The starting design is a 121-residue nanobody (VHH) that sits across strands and loops of a Cys-tRNA(Pro)/Cys-tRNA(Cys) deacylase from Pseudomonadota. All structures here are computed, so every effect on binding is a prediction rather than a measurement.

Target sequence: MTPATKALERAGKAYRTIEVDDYQGAARQARLAEQLGVTMDAVFKTLVARLDDVDLAIAVVPIGRDLNLKALAALAGRKKAAMAQADEAQAATGYVLGGISPLGHRRRLPVFADESLRDHAQVFVSAGRRGLELALTPDDLVACSQARLGSLAR

Starting nanobody: QVQLVESGGGLVQAGGSLRLSCAASGFTSDEIDWYWYRQAPGKEREWVAAILSDGGSTRYADSVKGRFTISRDNAKNTVYLQMNSLKPEDTAVYYCNVLEWSDGRMIGGYWGQGTQVTVSA

In silico complex, binder last:
Amino acid sequence: MTPATKALERAGKAYRTIEVDDYQGAARQARLAEQLGVTMDAVFKTLVARLDDVDLAIAVVPIGRDLNLKALAALAGRKKAAMAQADEAQAATGYVLGGISPLGHRRRLPVFADESLRDHAQVFVSAGRRGLELALTPDDLVACSQARLGSLAR
Amino acid sequence: QVQLVESGGGLVQAGGSLRLSCAASGFTSDEIDWYWYRQAPGKEREWVAAILSDGGSTRYADSVKGRFTISRDNAKNTVYLQMNSLKPEDTAVYYCNVLEWSDGRMIGGYWGQGTQVTVSA
């Protein structure tokens, strides 16, 4: 049980959880996809960015691709974006790095997701703890997170 | 040990039809999500269709909606992909993929070895 799973339960959304090995090193992303038995494109990571040096935002992109900070800023209606520092990301979300979920944040944060999210019958995101993944439909993820979709991955 | 065997691929002219099958064995639960993926030469593997354990919900990639139909026969542990109105861009190796669940926990994820579909102009 995590803040993310509690948020889904309160919203009445179905989900499944998967315990995975907490891999370290260079092939971590490929090993996660292999363990899940899916393509890397169906597995998404949750990143925290700072907009215009002021506000924090959540970005959700495929685990094997990079966040396009210019695209994020544009989608958010802001001038620039940068990756947030580790301590501020953890304080704002209530999660630790490597286990940040797009759901159940300590503070209300705007969520932006790569539009490829909808290219899958199910997607995988962190449940809010290292070694724990959520599987759910893209529609339910968007509904529960209120994510805005755009082209955010490069 | 779960095994998936695809069949039904082949050469067909544009506008034609093919039916793919994926026969499975070795499941320890009845909570099975079935997927079809494909990989064209020089491209990434992409999702095509799904039939989920939640009462048989079906989902399709936009590129195949209205032309492809996924179905299953639980008694035979087999999923099918009926492919109609085939186009040259449907040419790919088609892979069966399965996620096996029990009480909301993943048992495992499995891939078949694929079956070739070639659509000539």

Numbering runs sequentially along each chain, with no antibody scheme. Target R16, on a strand, forms salt bridges with binder E31 and D33 in CDR1 and a hydrogen bond with binder S53 in CDR2. In CDR3, W101 rests against target R16, I18 and A135, G104 pairs its backbone with that of target T17, and M106 lies against target I18 and L36.

Binder N97 and L99, helped by framework Y37, R45 and W111, meet the target loop from G37 to T39. Binder Y35, W47 and R59 cover the target loop around A121. This design is the current lead until a variant outranks it.

## Round 1

Were the binder to take on L52V+G104K+M106K, the predicted result would be weaker binding, so the starting design stays. Binder L52 in CDR2 only grazes target Q122, whereas M106 in CDR3 covers the hydrophobic target residues I18 and L36. A charged lysine plausibly suits that patch poorly, but the variant has no reliable pose and no replacement is tested alone.

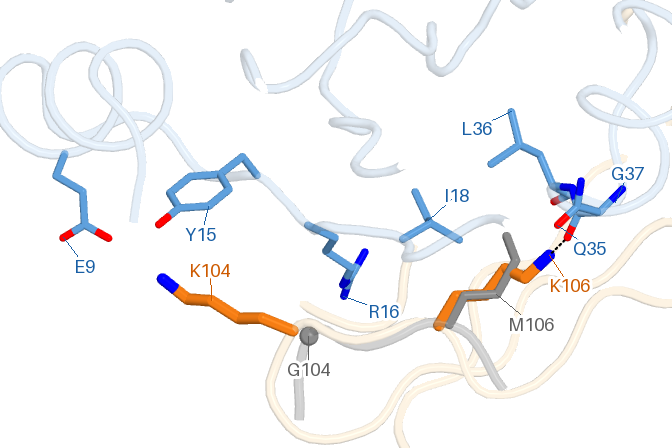
Binder M106K and G104K near target R16, I18 and L36, with old side chains gray, new ones orange and target residues blue. The close-ups each come from a single predicted structure, whose polar contacts are dashed; the text follows the consensus of the predictions, so the two can differ.

## Round 2

The modelled complex with W101D+G109M is likely much looser than with the current lead, and its arrangement is uncertain. Binder W101 spreads its ring over target R16, I18 and A135, a surface that aspartate is too small and polar to cover. Methionine may also crowd the spot where binder G109, later in CDR3, skims target L36 and G37.

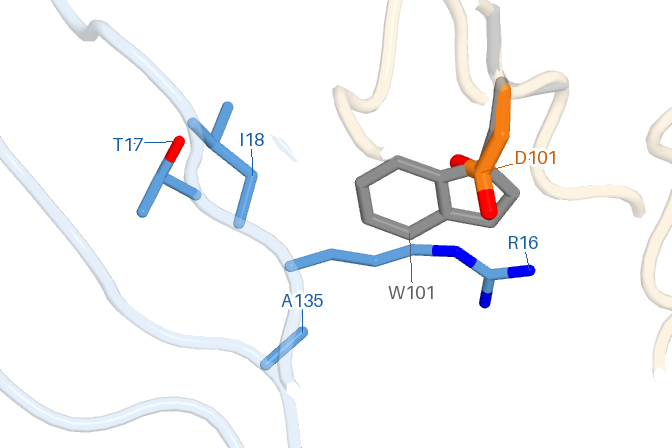
Binder W101D, overlaid on the earlier design's pose, beside target R16, I18 and A135.

## Round 3

The L52F+R59Y+L99K variant is predicted to associate far less readily than the current lead. In the lead, binder L99 leans on target V38 and binder R59 on target A121. Lysine at 99 may bury an unpaired charge, and the aromatic rings may not fit in CDR2, though there is no dependable structure to check.

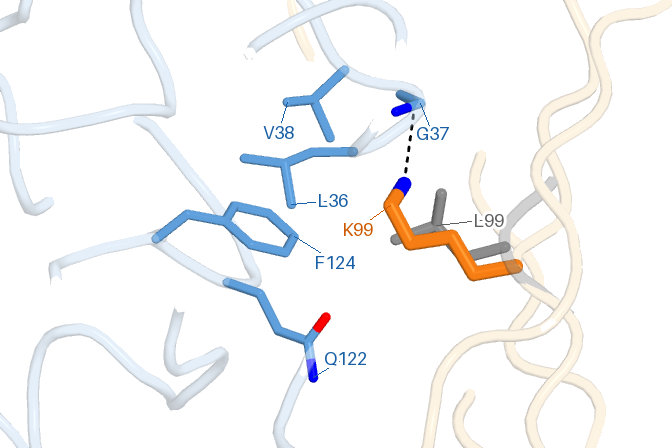
Binder L99K with target L36, G37, V38 and F124.

## Round 4

Per the model, E31D+W101L probably impairs recognition of the target, and the lead stands. Aspartate keeps the charge that binder E31 offers target R16, while leucine gives up the broad face that binder W101 lays over the same strand. The lost ring seems the likelier cause, although the variant cannot be placed with confidence.

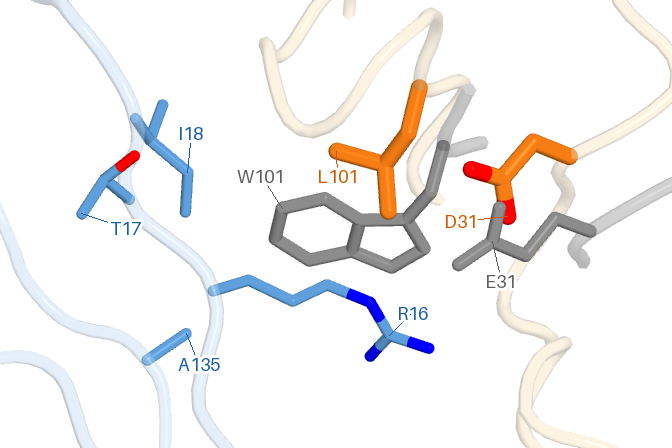
Binder W101L and E31D around target R16, I18 and A135.

## Round 5

The binder with L52T+S53Y is expected to bind far less avidly than the current lead. Binder S53 is a small hydrogen-bond partner in the busy space around target R16, where tyrosine may be too bulky. Threonine also trims the hydrophobic surface near target Q122. No clear binding mode emerges to separate these CDR2 effects.

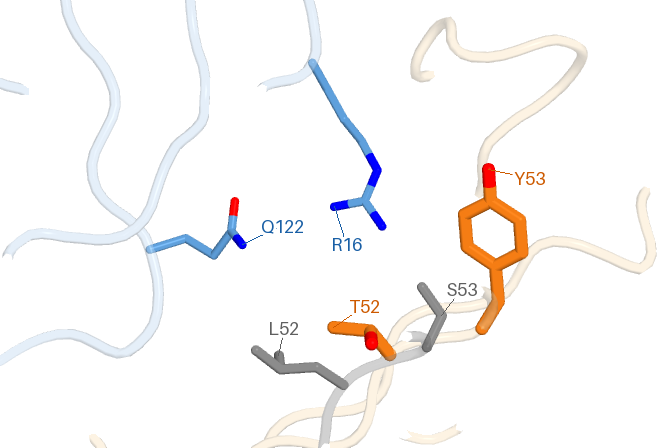
Binder S53Y and L52T next to target R16 and Q122.

## Round 6

Once D33H+L99V+G104N is made, the binder is predicted to grip the target much more loosely than the current lead does. Histidine removes the negative charge that binder D33 presents to target R16, and valine shortens the reach toward target V38. Asparagine may constrain the CDR3 backbone beside target T17. Any of these could contribute, and the new contacts remain unresolved.

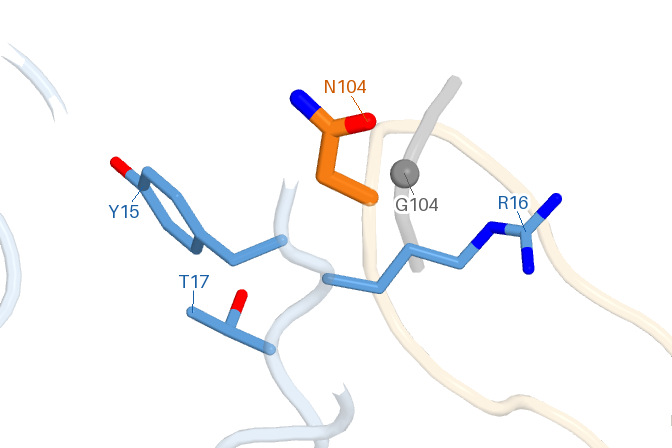
Binder G104N, superimposed on the earlier design's pose, near target Y15, R16 and T17.

## Round 7

Were the binder to adopt E31Q+G104W, the computed result would be a large loss of binding. Glutamine can hydrogen-bond but cannot keep binder E31's salt bridge to target R16. Tryptophan puts a large ring where glycine pairs with the backbone of target T17. Lost charge or added bulk could explain why the model finds no convincing fit.

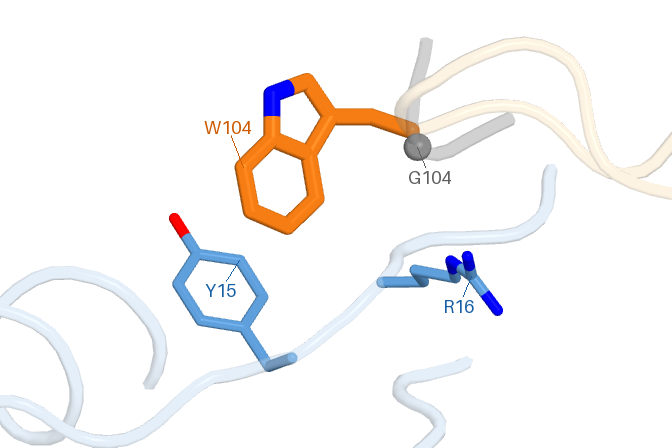
Binder G104W alongside target Y15 and R16.

## Round 8

The modelled complex with E31D+D54Y+G55R is likely tighter than with the current lead, and all three replacements carry forward. Binder D54 and G55 in CDR2 have no lasting contact with the target. The new Y54 lies against target A14, Y15, R16 and Q122, hydrogen-bonding to the last, while R55 runs along target T137 and forms a salt bridge with target D140 on a helix.

Binder D31 keeps the bridge to target R16. Binder R59 gains a hydrogen bond to the backbone of target A121, though binder W101 loses touch with target A135. The wider CDR2 footprint probably explains the gain, with each replacement's share unknown.

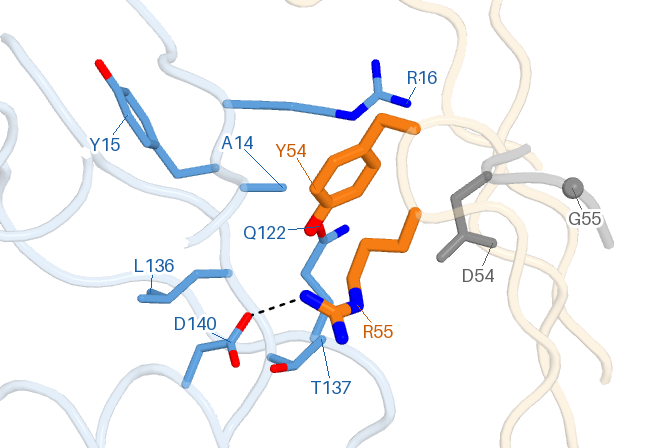
Binder D54Y and G55R with target A14, R16, Q122, T137 and D140.

## Round 9

The L52I+S57I+G109A variant is predicted to associate more readily than the current lead and takes its place. Binder I52 settles against target A121 and Q122, which leucine only brushes. Binder I57 just reaches target T137, and binder A109 stays in light contact with target L36 and G37.

Target Q122 now hydrogen-bonds to binder D33 instead of Y54, and binder R55 adds a hydrogen bond to target T137. A snugger fit of branched isoleucine against the target loop is a reasonable reading, though not an isolated one.

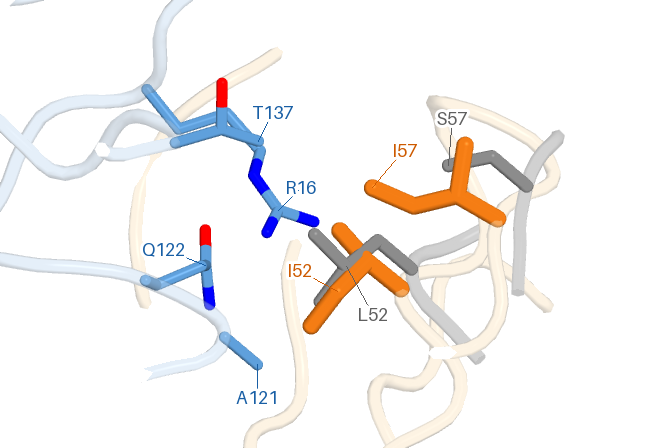
Binder L52I and S57I near target A121, Q122 and T137.

## Round 10

Per the model, Y54I+M106L probably weakens recognition, so neither replacement is kept. Binder I54 still meets target A14 and R16, and binder L106 still covers target I18 and L36. However, the backbone hydrogen bond that binder M106 makes with target T17 in the lead disappears, and framework Y37 and R45 come away from target T39. Similar hydrophobic side chains may therefore seat the whole binder differently.

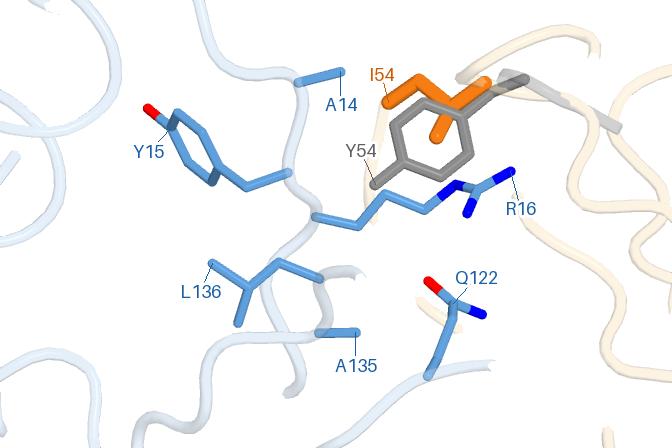
Binder Y54I among target A14, Y15, R16 and Q122.

## Round 11

The binder with I52R+Y54V+R55L should, by prediction, bind far less avidly than the current lead. Arginine brings length and charge to the place where binder I52 fits against target A121 and Q122. Valine offers less surface to target A14 and R16, and leucine cannot pair with target D140. Together they may unseat CDR2, but no trustworthy pose shows how.

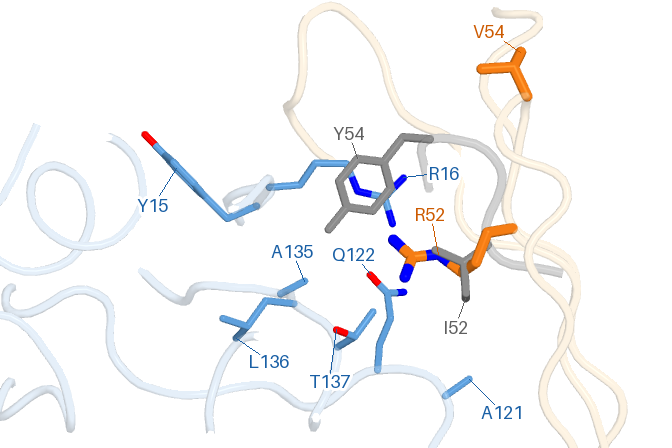
Binder I52R and Y54V, laid onto the earlier design's pose, with target R16, A121 and Q122.

## Round 12

With D33P+Y54N+G104D in place, the expected grip is much looser than the current lead's. Proline forfeits binder D33's bonds to target R16 and Q122 and may distort CDR1. Asparagine removes the ring lying on target A14 and R16, and aspartate adds charge beside target T17. The variant's placement is uncertain, so these causes remain inferences.

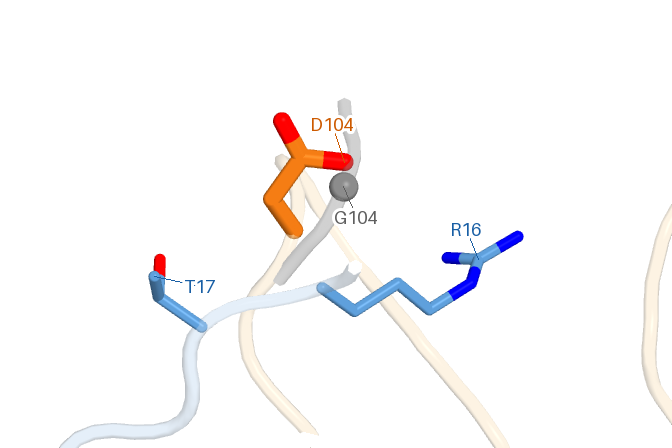
Binder G104D beside target R16 and T17.

## Round 13

Were the binder to take on D33F+A50G+R55K, predicted binding would fall sharply. Phenylalanine cannot reproduce binder D33's polar bonds to target R16 and Q122. The CDR2 replacements look milder, since binder A50 hardly reaches target A121 and lysine keeps a positive charge for target D140. That points tentatively to position 33, with no settled structure to confirm it.

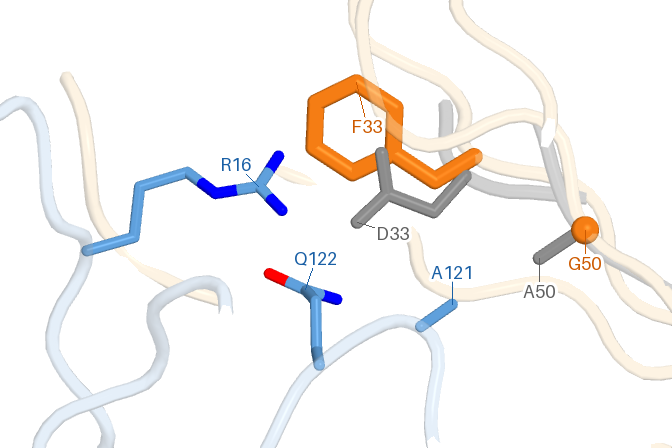
Binder D33F and A50G, overlaid on the earlier design's pose, near target R16, A121 and Q122.

## Round 14

The modelled complex with Y54L+R55G+G104K is likely about as tight as with the current lead, which stays. Binder L54 covers target A14, Y15 and R16, while glycine at 55 gives up target T137 and D140. Binder K104 keeps the backbone pairing with target T17 and adds further hydrogen bonding there, and binder S53 bonds to target R16 again. Gains may offset losses, and in this combination neither R55 nor G104 is indispensable to the binder.

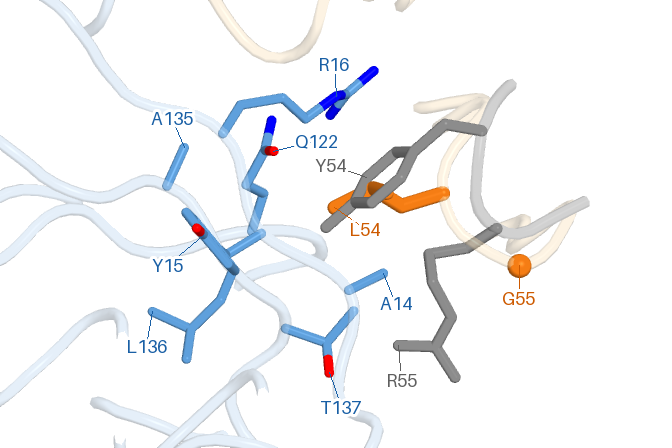
Binder Y54L and R55G with target A14, Y15, R16 and T137.

## Round 15

The G56D+R105K variant is predicted to associate more readily than the current lead, and both replacements carry forward. Binder position 56 in CDR2 makes no persistent target contact before or after. In CDR3, R105 has a salt bridge with target E19, whereas K105 merely brushes target T17. The contacts do not explain this improvement.

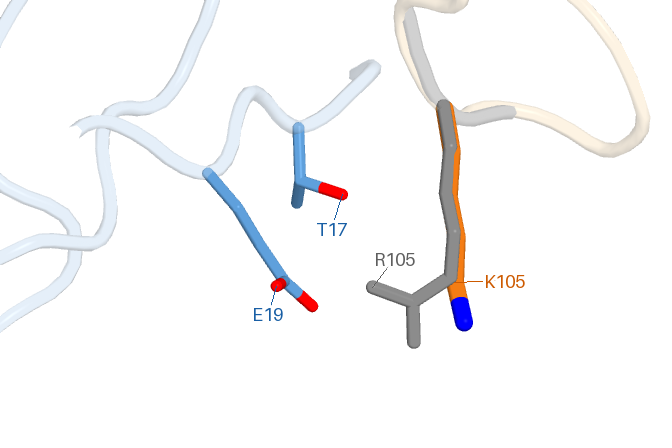
Binder R105K near target T17 and E19.

## Round 16

Per the model, R55N+K105L+M106Y probably impairs recognition severely. Binder N55 loses the salt bridge to target D140, and binder L105 remains peripheral. Binder Y106 keeps methionine's contacts and adds a hydrogen bond to the backbone of target Q35, yet binder N97 and L99 both let go of target G37. Since round 14 tolerates losing the bridge, displacement of CDR3 by the larger ring may be part of the cost.

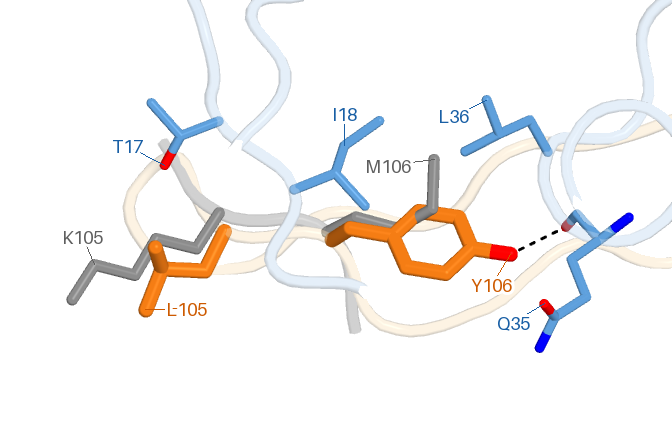
Binder M106Y and K105L against target T17, I18, Q35 and L36.

## Round 17

The binder with D31E+R55Y+A109G is expected to bind far less avidly than the current lead. Binder E31 still bridges to target R16, and binder G109 still skims target L36 and G37. Binder Y55 trades the bridge to target D140 for contact with target A14 and T137, taking over binder Y54's hydrogen bond to the A14 backbone. That exchange may be unfavorable, but the contacts do not fully account for so large a drop.

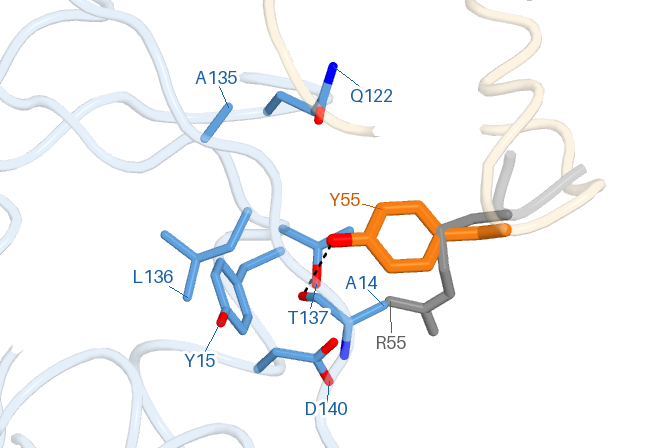
Binder R55Y with target A14, T137 and D140.

## Round 18

Once D33Q+R55K+A109F is made, the predicted grip is far looser than that of the current lead, which is retained. Glutamine removes a charge facing target R16, lysine alters the group offered to target D140, and phenylalanine may crowd target Q35, L36 and G37. The model cannot place this variant reliably, so the causes stay entangled.

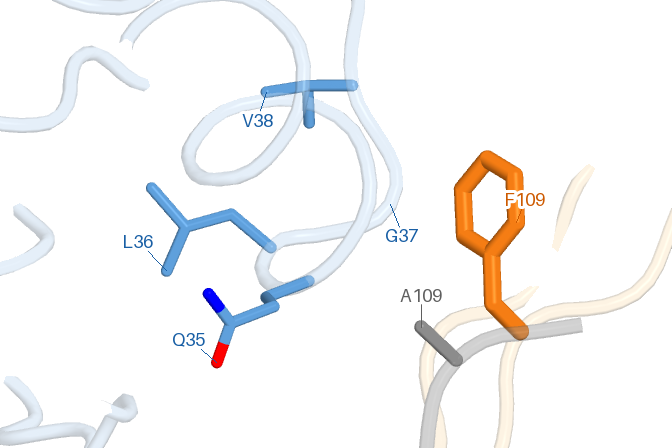
Binder A109F beside target Q35, L36, G37 and V38.

## The resulting design

The best design is the round 15 variant, carrying E31D+L52I+D54Y+G55R+G56D+S57I+R105K+G109A. It is predicted to bind far better than the start, with a confidently modelled interface.

Final nanobody: QVQLVESGGGLVQAGGSLRLSCAASGFTSDDIDWYWYRQAPGKEREWVAAIISYRDITRYADSVKGRFTISRDNAKNTVYLQMNSLKPEDTAVYYCNVLEWSDGKMIGAYWGQGTQVTVSA

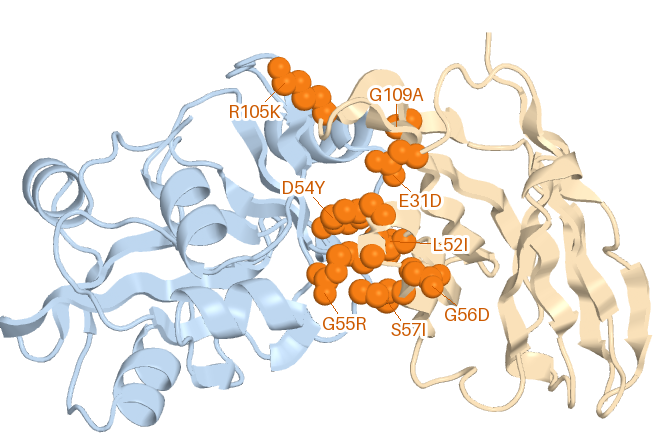
The whole final complex, with the target pale blue, the binder pale orange and side chains that differ from the start as orange spheres.

## What this target wants

The predictions favor surrounding target R16 with acidic side chains at binder 31 and 33 and a broad aromatic at 101. Every variant replacing binder D33 or W101 fares worse, though always with other replacements present. In CDR3, they favor backbone pairing with target T17 through positions 104 and 106, flexible methionine at 106 over target I18 and L36, and N97 and L99 against target G37. Framework aromatics Y37 and W47 cover the target loops at T39 and at D119 to A121.

In CDR2, the favored combination has a branched hydrophobic residue at 52 against target A121 and Q122, tyrosine at 54 over target A14 and R16, and arginine at 55 toward target D140. Leucine at 54 with glycine at 55 does about as well when accompanied by binder K104.

The modelled results argue against removing the acids near target R16, putting charge into hydrophobic contacts at binder 52, 99, 101 or 106, and adding bulk at binder 53 or 109. Each caution is inferred from replacements made in combination.